User: Which surface of the Hpt domain protein from Shimia does this 92-residue minibinder cover?

Target: MTTHDFQSSLIALKRRFLAGLPERAAEIASLTGALSKSGPCPLQLRQLHLASHKLAGISATYGLAQLGEVARHTETCLEACLTQAPTDQYLRKVLQTADLLRQELNRVIYTDSFAQMP

Starting binder: SIFKEVLELLERAAYNSRDKPKAFQEIVDRHYELSKEAEKEKDPKRKKKLEKQMKALLKLLVALDNYMEYGEGDGSADKFYKKAKKIVKAAQ

Predicted structure:
């Protein structure tokens, strides 16, 4: 085992996470859209919370601090929705926060796309 | 065991998002420390043991990423930690 092999593996893990961000952004957009159209669905709220939770932890691990903070904020807002149905007003606030997370995901995706261009 | 702190952090990271970066960094730091030892180690058997431990740290890193990306949220925290312990046991 060489230090080069370990560093190559670290780079590959981060690239795998970055490559999966478009799918995660699509998931958030789909859940946000469904919740906006149909109102507070407990399953969809739990799914959105889990997606935010994963992004918060993984983004922080790979040094994507702004993405991690926006994901953490979204996760925190959703925690109130997991134990009781939110009001319509609170749901709109949560969905606005989740859309900021989608925008930050798109910013990271766009930035990563340029960094990978030959 | 050189893995004691790593395993403690991995157990916490299974349930706490704030511990995931800490566990990740501990694995990286420990790997670096072992790589410095292996560079100056003159006994081939001791050097091979250090390299086996370094390879285990890489396996733990990959396991942590797989858990974070794919496993979390389905009750797999215990399974992840058991896998981590098996990786460590095989390296000792």
């Amino acid at each position: 085992m060489t230090t080069h092999d370990f560093q190559s593996s670290l780079i590959a893990l981060k690239r795998r996470f970055l490559a999966g961000l478009p799918e995660r952004a699509a998931e958030i957009a789909s859940l946000t859209g469904a919740l906006s159209k149909s109102g507070p669905c407990p399953l969809q709220l739990r799914q959105l919370h889990l997606a935010s939770h994963k992004l918060a932890g993984i983004s922080a691990t790979y040094g994507l601090a702004q993405l991690g903070e926006v994901a953490r904020h979204t996760e925190t807002c959703l925690e109130a929705c997991l134990t009781q149905a939110p009001t319509d007003q609170y749901l709109r606030k949560v969905l606005q926060t989740a859309d900021l997370l989608r925008q930050e995901l798109n910013r990271v995706i766009y930035t990563d796309s340029f960094a990978q261009m030959p | 065991s050189i893995f004691k702190e790593v395993l403690e952090l991995l157990e916490r990271a299974a349930y706490n998002s704030r511990d995931k970066p800490k566990a990740f960094q501990e694995i990286v730091d420990r790997h670096y420390e072992l790589s410095k030892e292996a560079e100056k180690e003159k006994d081939p058997k001791r050097k091979k043991k250090l390299e086996k431990q370094m390879k285990a740290l890489l396996k733990l890193l990959v396991a942590l990423d797989n858990y974070m990306e794919y496993g979390e949220g389905d009750g797999s925290a215990d399974k992840f930690y058991k896998k981590a312990k098996k990786i460590v046991k095989a390296a000792q």

Model: It covers a mostly helical face, where target F6, L10, L13, I58, T61 and Y62 form a largely hydrophobic patch bordered by R16, R24 and K54. All structures and binding effects here are computed and would need experiments to confirm them.

User: Assess whether the binder mutation F24E damages binding.

Model: It does; predicted binding suffers greatly. F24, on helix 2, rests against target L10, T61 and Y62, and with glutamate no reliable pose emerges. Burying a charge there is probably costly.

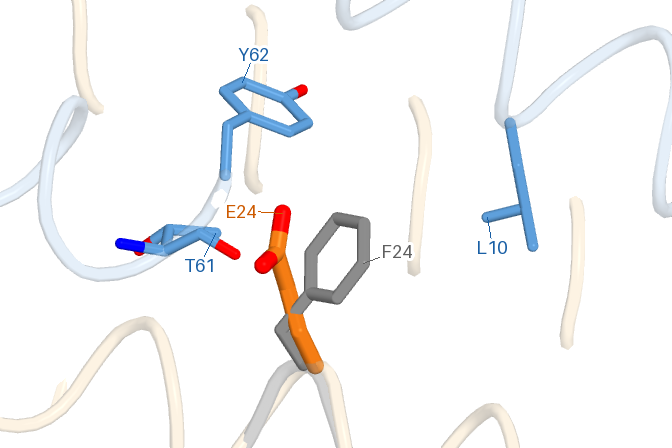
F24E overlaid on the parent's pose, with the old side chain gray, the new one orange and target L10, T61 and Y62 blue. Only one of the repeated predictions is pictured each time, with dashes for its possible hydrogen bonds; only those that persist from model to model count as bonds in the text.

User: Give a verdict on V28I, N66D, E72D and K86R together: tighter, looser or the same?

Model: Looser, as modelled. I28 keeps valine's contacts, D66 forms a salt bridge with target R16, and position 86 stays off the interface. The shorter D72 loses hydrogen bonds to target H53 and K54, a plausible but unisolated cause.

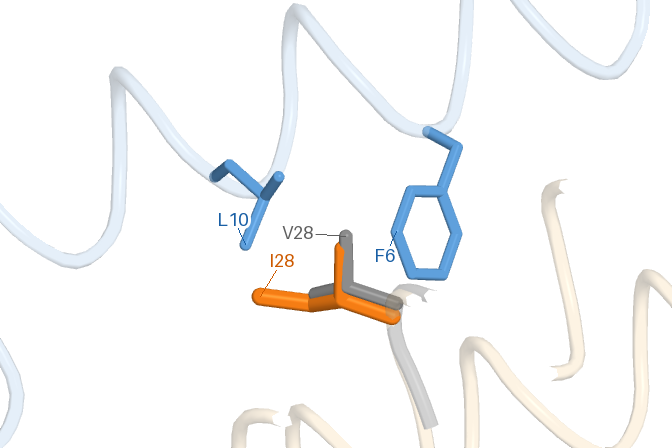
V28I beside target F6 and L10.

User: Is binding lower or higher after D65E?

Model: Lower, by prediction. This helix 3 position keeps its salt bridge to target R16 and hydrogen bond to Y62. Contacts elsewhere come and go, so the extra carbon may nudge the binder into a poorer fit.

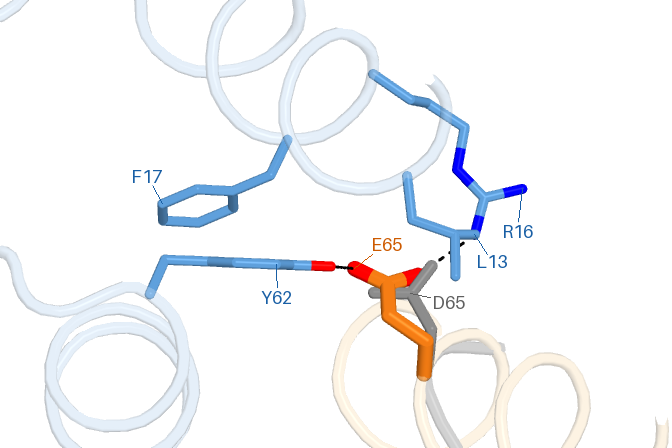
D65E among target L13, R16, F17 and Y62.

User: Would a design with K20Q, M68G, E69L and E72D bind less well than the parent sequence?

Model: Yes, it is expected to bind far less well. Glycine gives up methionine's packing against target I58 and T61, L69 loses the salt bridge to target R24, and D72 lets go of target H53 and K54. New contacts, including Q20 with target G57, apparently cannot compensate.

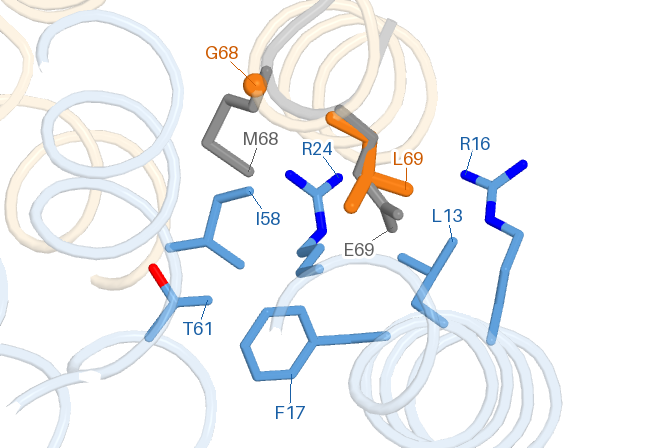
E69L and M68G near target F17, R24, I58 and T61.

User: True or false: combining F24Y, E51L, D65E and M68A weakens binding.

Model: True, predicted binding is far weaker, with no dependable pose. D65E already hurts alone, and alanine probably leaves a gap beside target I58 and T61, but the four effects cannot be separated.

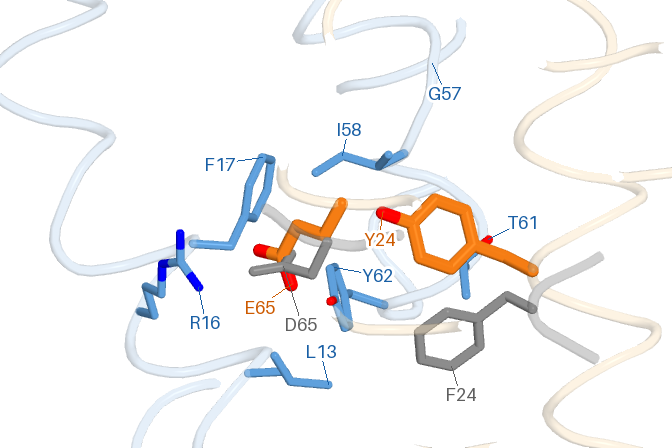
D65E and F24Y near target L13, R16, T61 and Y62.

User: With P21V, D65E, E69D and Y70R, does the binder still hold on as well?

Model: No, its computed hold is much poorer and its placement uncertain. In the parent sequence, P21 sits against target A60 and T61, and E69 pairs with target R24. Shorter D69 may not reach that partner, while R70 may repel target R16.

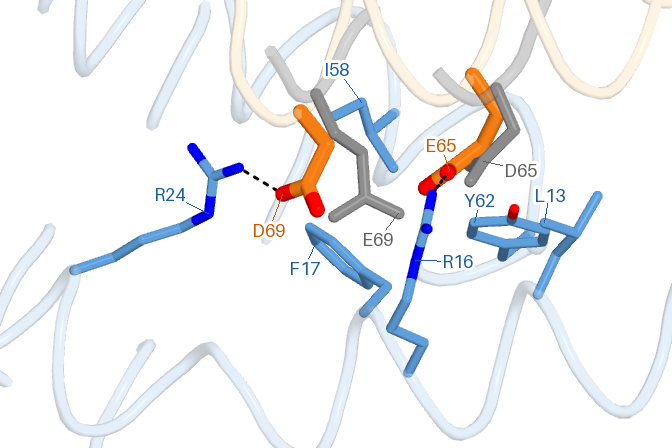
E69D and D65E near target R16, F17, R24 and Y62.

User: Assess whether F24H, K55Y, D65E and E69S damage binding.

Model: They do; predicted binding suffers badly, leaving no convincing pose. Histidine is more polar than phenylalanine, and serine cannot form a salt bridge with target R24, so both packing and charge pairing may suffer.

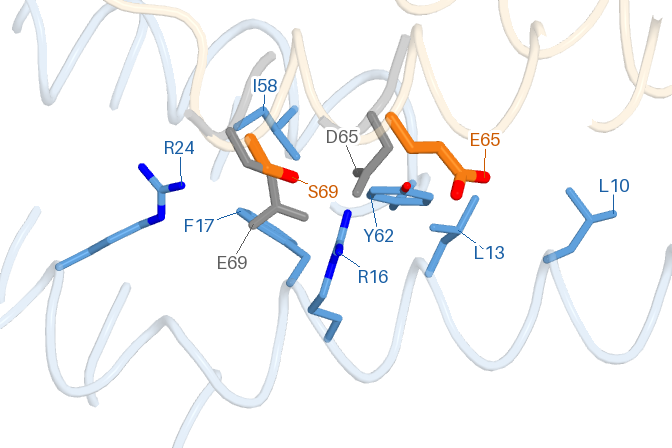
D65E and E69S overlaid on the parent's pose, near target R16, R24 and Y62.

User: Tighter, looser or the same with K20R, F24I, L61Q and E72D?

Model: Much looser in the prediction, without a settled pose. The binder's L61 normally covers target F6, L10 and L13. Putting polar glutamine there while removing the F24 ring probably undermines the hydrophobic center.

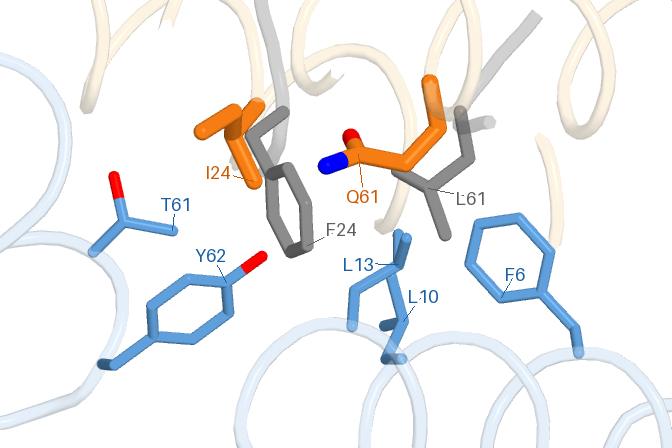
L61Q and F24I near target F6, L10, L13 and Y62.

User: Is binding lower or higher after L58F, L61V, Y70R and G73A?

Model: Lower, as computed. F58 keeps leucine's partners, but the smaller V61 no longer reaches target L13, and R70 brings positive charge close to target R16. Either could contribute, as could losing the flexible loop glycine.

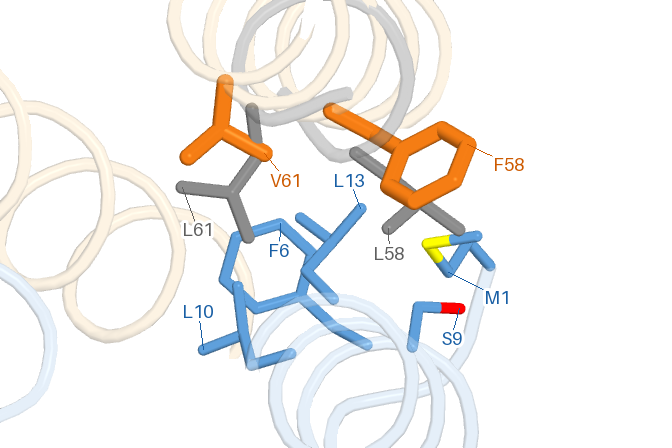
L58F and L61V near target F6, S9, L10 and L13.

User: Would a design with K20E, V28F, K55N and Y70F bind less well than the parent sequence?

Model: No, it is predicted to bind about as well. The pose shifts: E20 pairs with target K54, and F28 meets target T61 and Y62 instead of F6 and L10. Gains and losses seem to cancel, and the parent sequence stays.

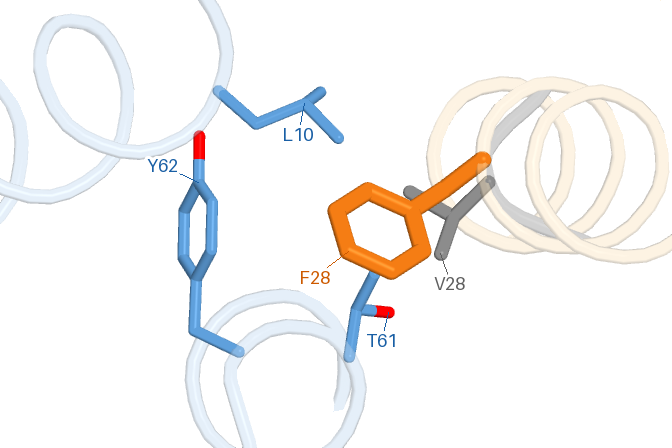
V28F near target L10, T61 and Y62, with the old binder overlaid on the new pose.

User: True or false: L58H makes this a weaker binder.

Model: False, it becomes a stronger predicted binder. On helix 3, histidine still lies against target F6 and S9 and adds a hydrogen bond to S9. A ring that both packs and bonds seems to suit this partly polar edge. L58H joins the parent sequence.

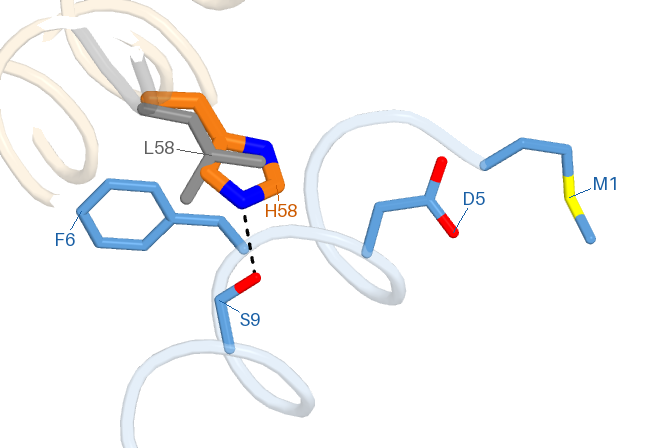
L58H beside target M1, D5, F6 and S9.

User: Does the binder hold on as well after adding S17P, R18D, K20Y and H31F?

Model: Yes, and even better, as modelled. Along helix 2, D18 turns a like-charge encounter with target R72 into a salt bridge and hydrogen-bonds to target H53, although target E75 is close. Where their predecessors only grazed the surface, P17 nestles against target H53 and K54, and Y20 against G57 and I58. F31 extends its position's reach from target F6 to M1 and T3. Charge matching and broader packing may both help, and all four mutations carry forward.

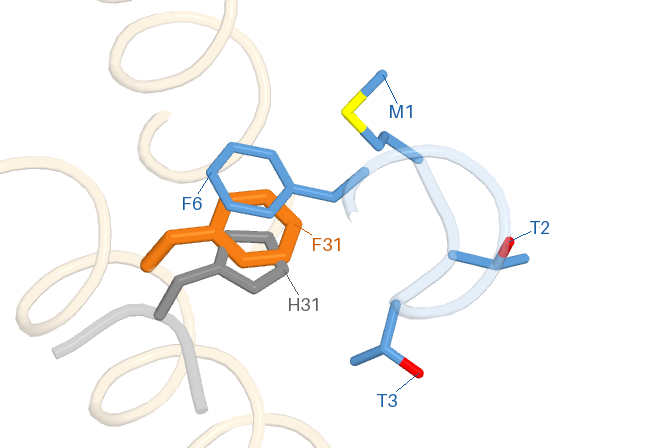
H31F beside target M1, T2, T3 and F6.

User: Assess whether D18E, P21D, F24I and D65Q damage binding.

Model: They do; computed binding falls sharply. E18 and Q65 lose the salt bridges to target R72 and R16, D21 only brushes target T61, and I24 loses target L10, L13 and Y62. The damage is probably shared.

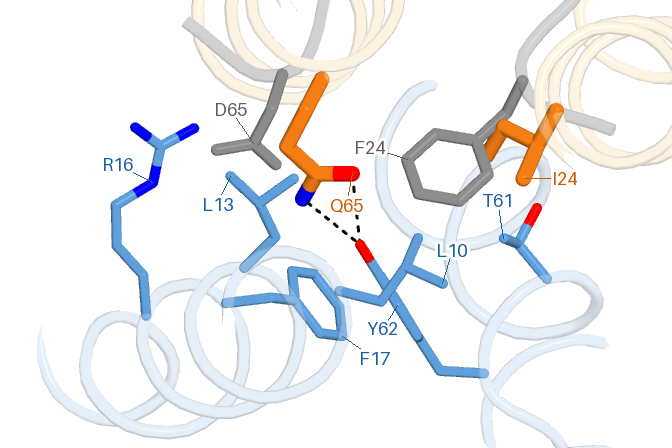
D65Q and F24I near target L10, R16, T61 and Y62.

User: What is the verdict on V28I alone: tighter, looser or the same?

Model: The same, by prediction. Both side chains touch target F6 and L10, so the added carbon seems to offer little. The parent sequence keeps valine.

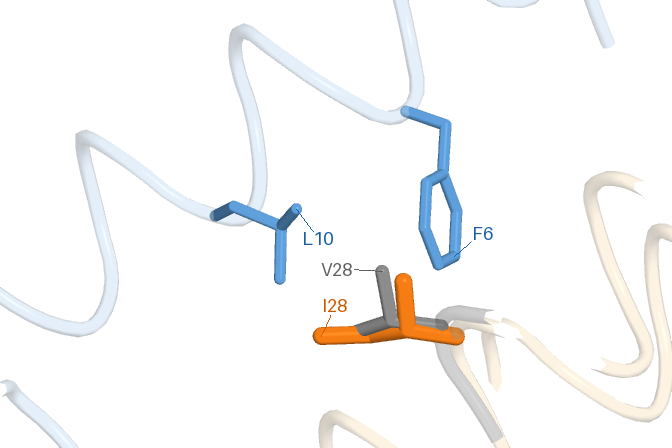
V28I against target F6 and L10.

User: Is binding lower or higher after N66D alone?

Model: Neither; modelled binding is essentially unchanged, and N66 stays. A hydrogen bond to target R16 becomes a salt bridge, perhaps adding little because binder D65 already pairs with it. This points toward E72D in the earlier design combining it with V28I, N66D and K86R, though the parent sequence differs.

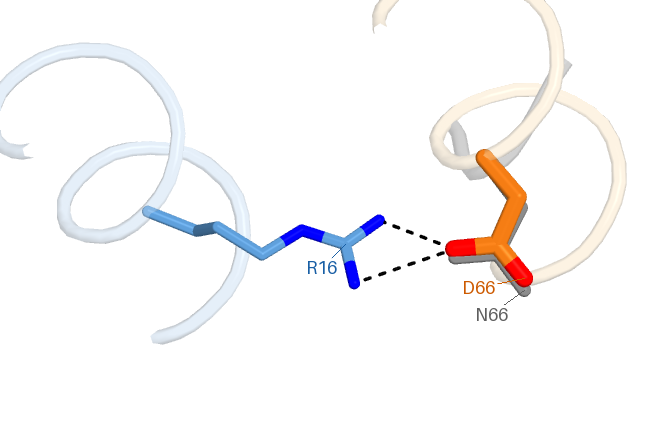
N66D beside target R16.

User: Would a design with F24Y, V28I, N66K and Y70W bind less well?

Model: No, about as well in the prediction, and it is not carried forward. Y24 keeps target T61 and Y62 but loses L10 and L13, K66 releases target R16, and W70 stays peripheral. The contacts do not clearly explain why these losses cost so little.

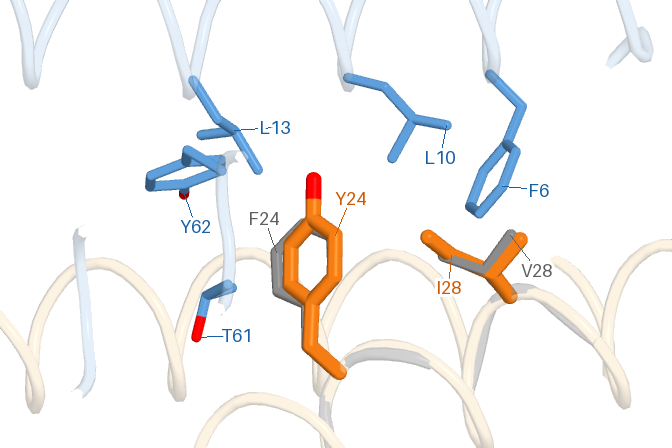
F24Y and V28I near target F6, L10, T61 and Y62.

User: True or false: Y20W, F31K, H58M and Y67K together weaken binding.

Model: True, expected binding is far weaker, with no trustworthy pose. Lysine puts charge where F31 covers target M1, T3 and F6, and methionine gives up histidine's bond to target S9. Both are plausible causes, though neither is isolated.

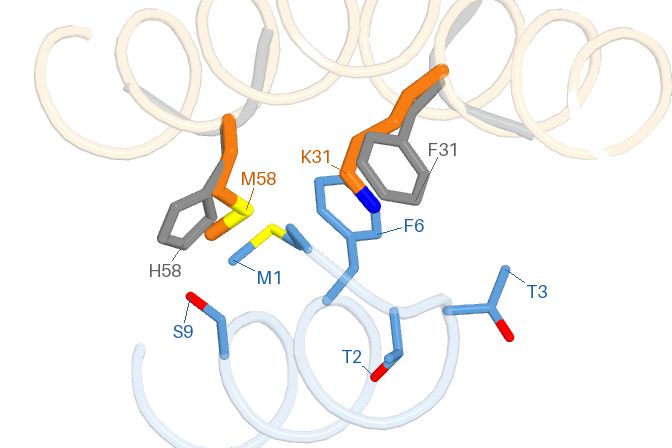
H58M and F31K overlaid on the parent's pose, near target M1, T3, F6 and S9.

User: With F24Y, F31L, Y32F and L61K, does the binder still hold on as well?

Model: No, its predicted hold is far worse, and no clear pose emerges. Since Y24 is tolerated in another design, suspicion falls on burying K61 against target F6, L10 and L13. Altered packing at binder positions 31 and 32 may contribute.

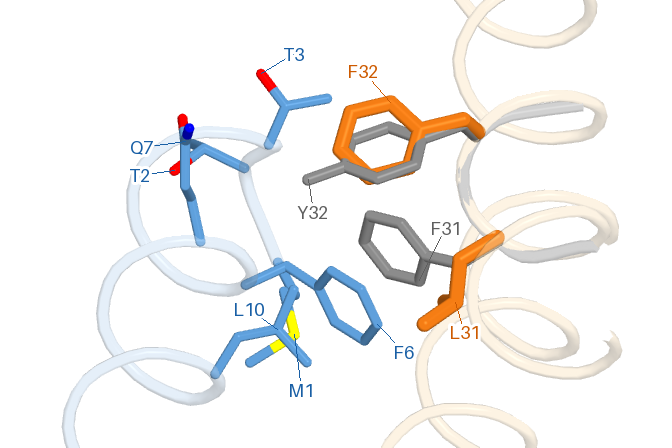
Y32F and F31L overlaid on the parent's pose, near target M1, T3, F6 and L10.

User: Which design is best overall, and what does this target want?

Model: The best carries S17P, R18D, K20Y, H31F and L58H. It is predicted to bind far better than the start, with a confidently modelled interface.

Final binder: SIFKEVLELLERAAYNPDDYPKAFQEIVDRFYELSKEAEKEKDPKRKKKLEKQMKALHKLLVALDNYMEYGEGDGSADKFYKKAKKIVKAAQ

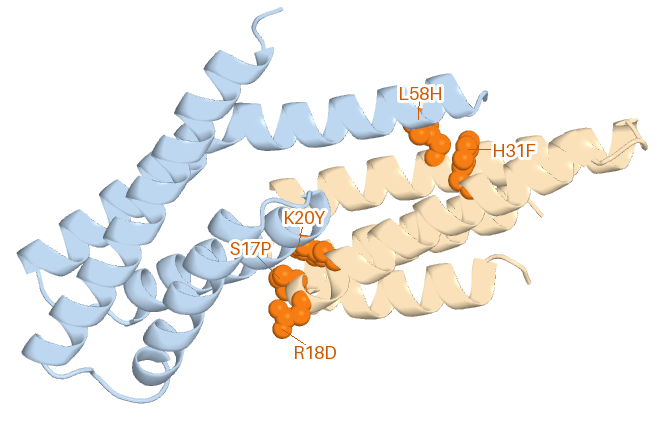
The final complex, with the target pale blue, the binder pale orange and the mutated side chains as orange spheres.

The predictions favor a hydrophobic center on the binder: an aromatic ring at 24, valine or isoleucine at 28, leucine at 61 and methionine at 68, covering target F6, L10, L13, I58, T61 and Y62. Binder P17, Y20 and F31 extend the packing, though they are supported only as a group with D18.

Around that center, they favor polar partners of the right reach: binder H58 for target S9, D18 for R72, D65 for R16 and Y62, and E69 for R24. Binder position 66 is more forgiving. They disfavor charge at 24 and lengthening D65, along with combinations that put polar residues at 61, lysine at 31, or shorter side chains at 68, 69 and 72.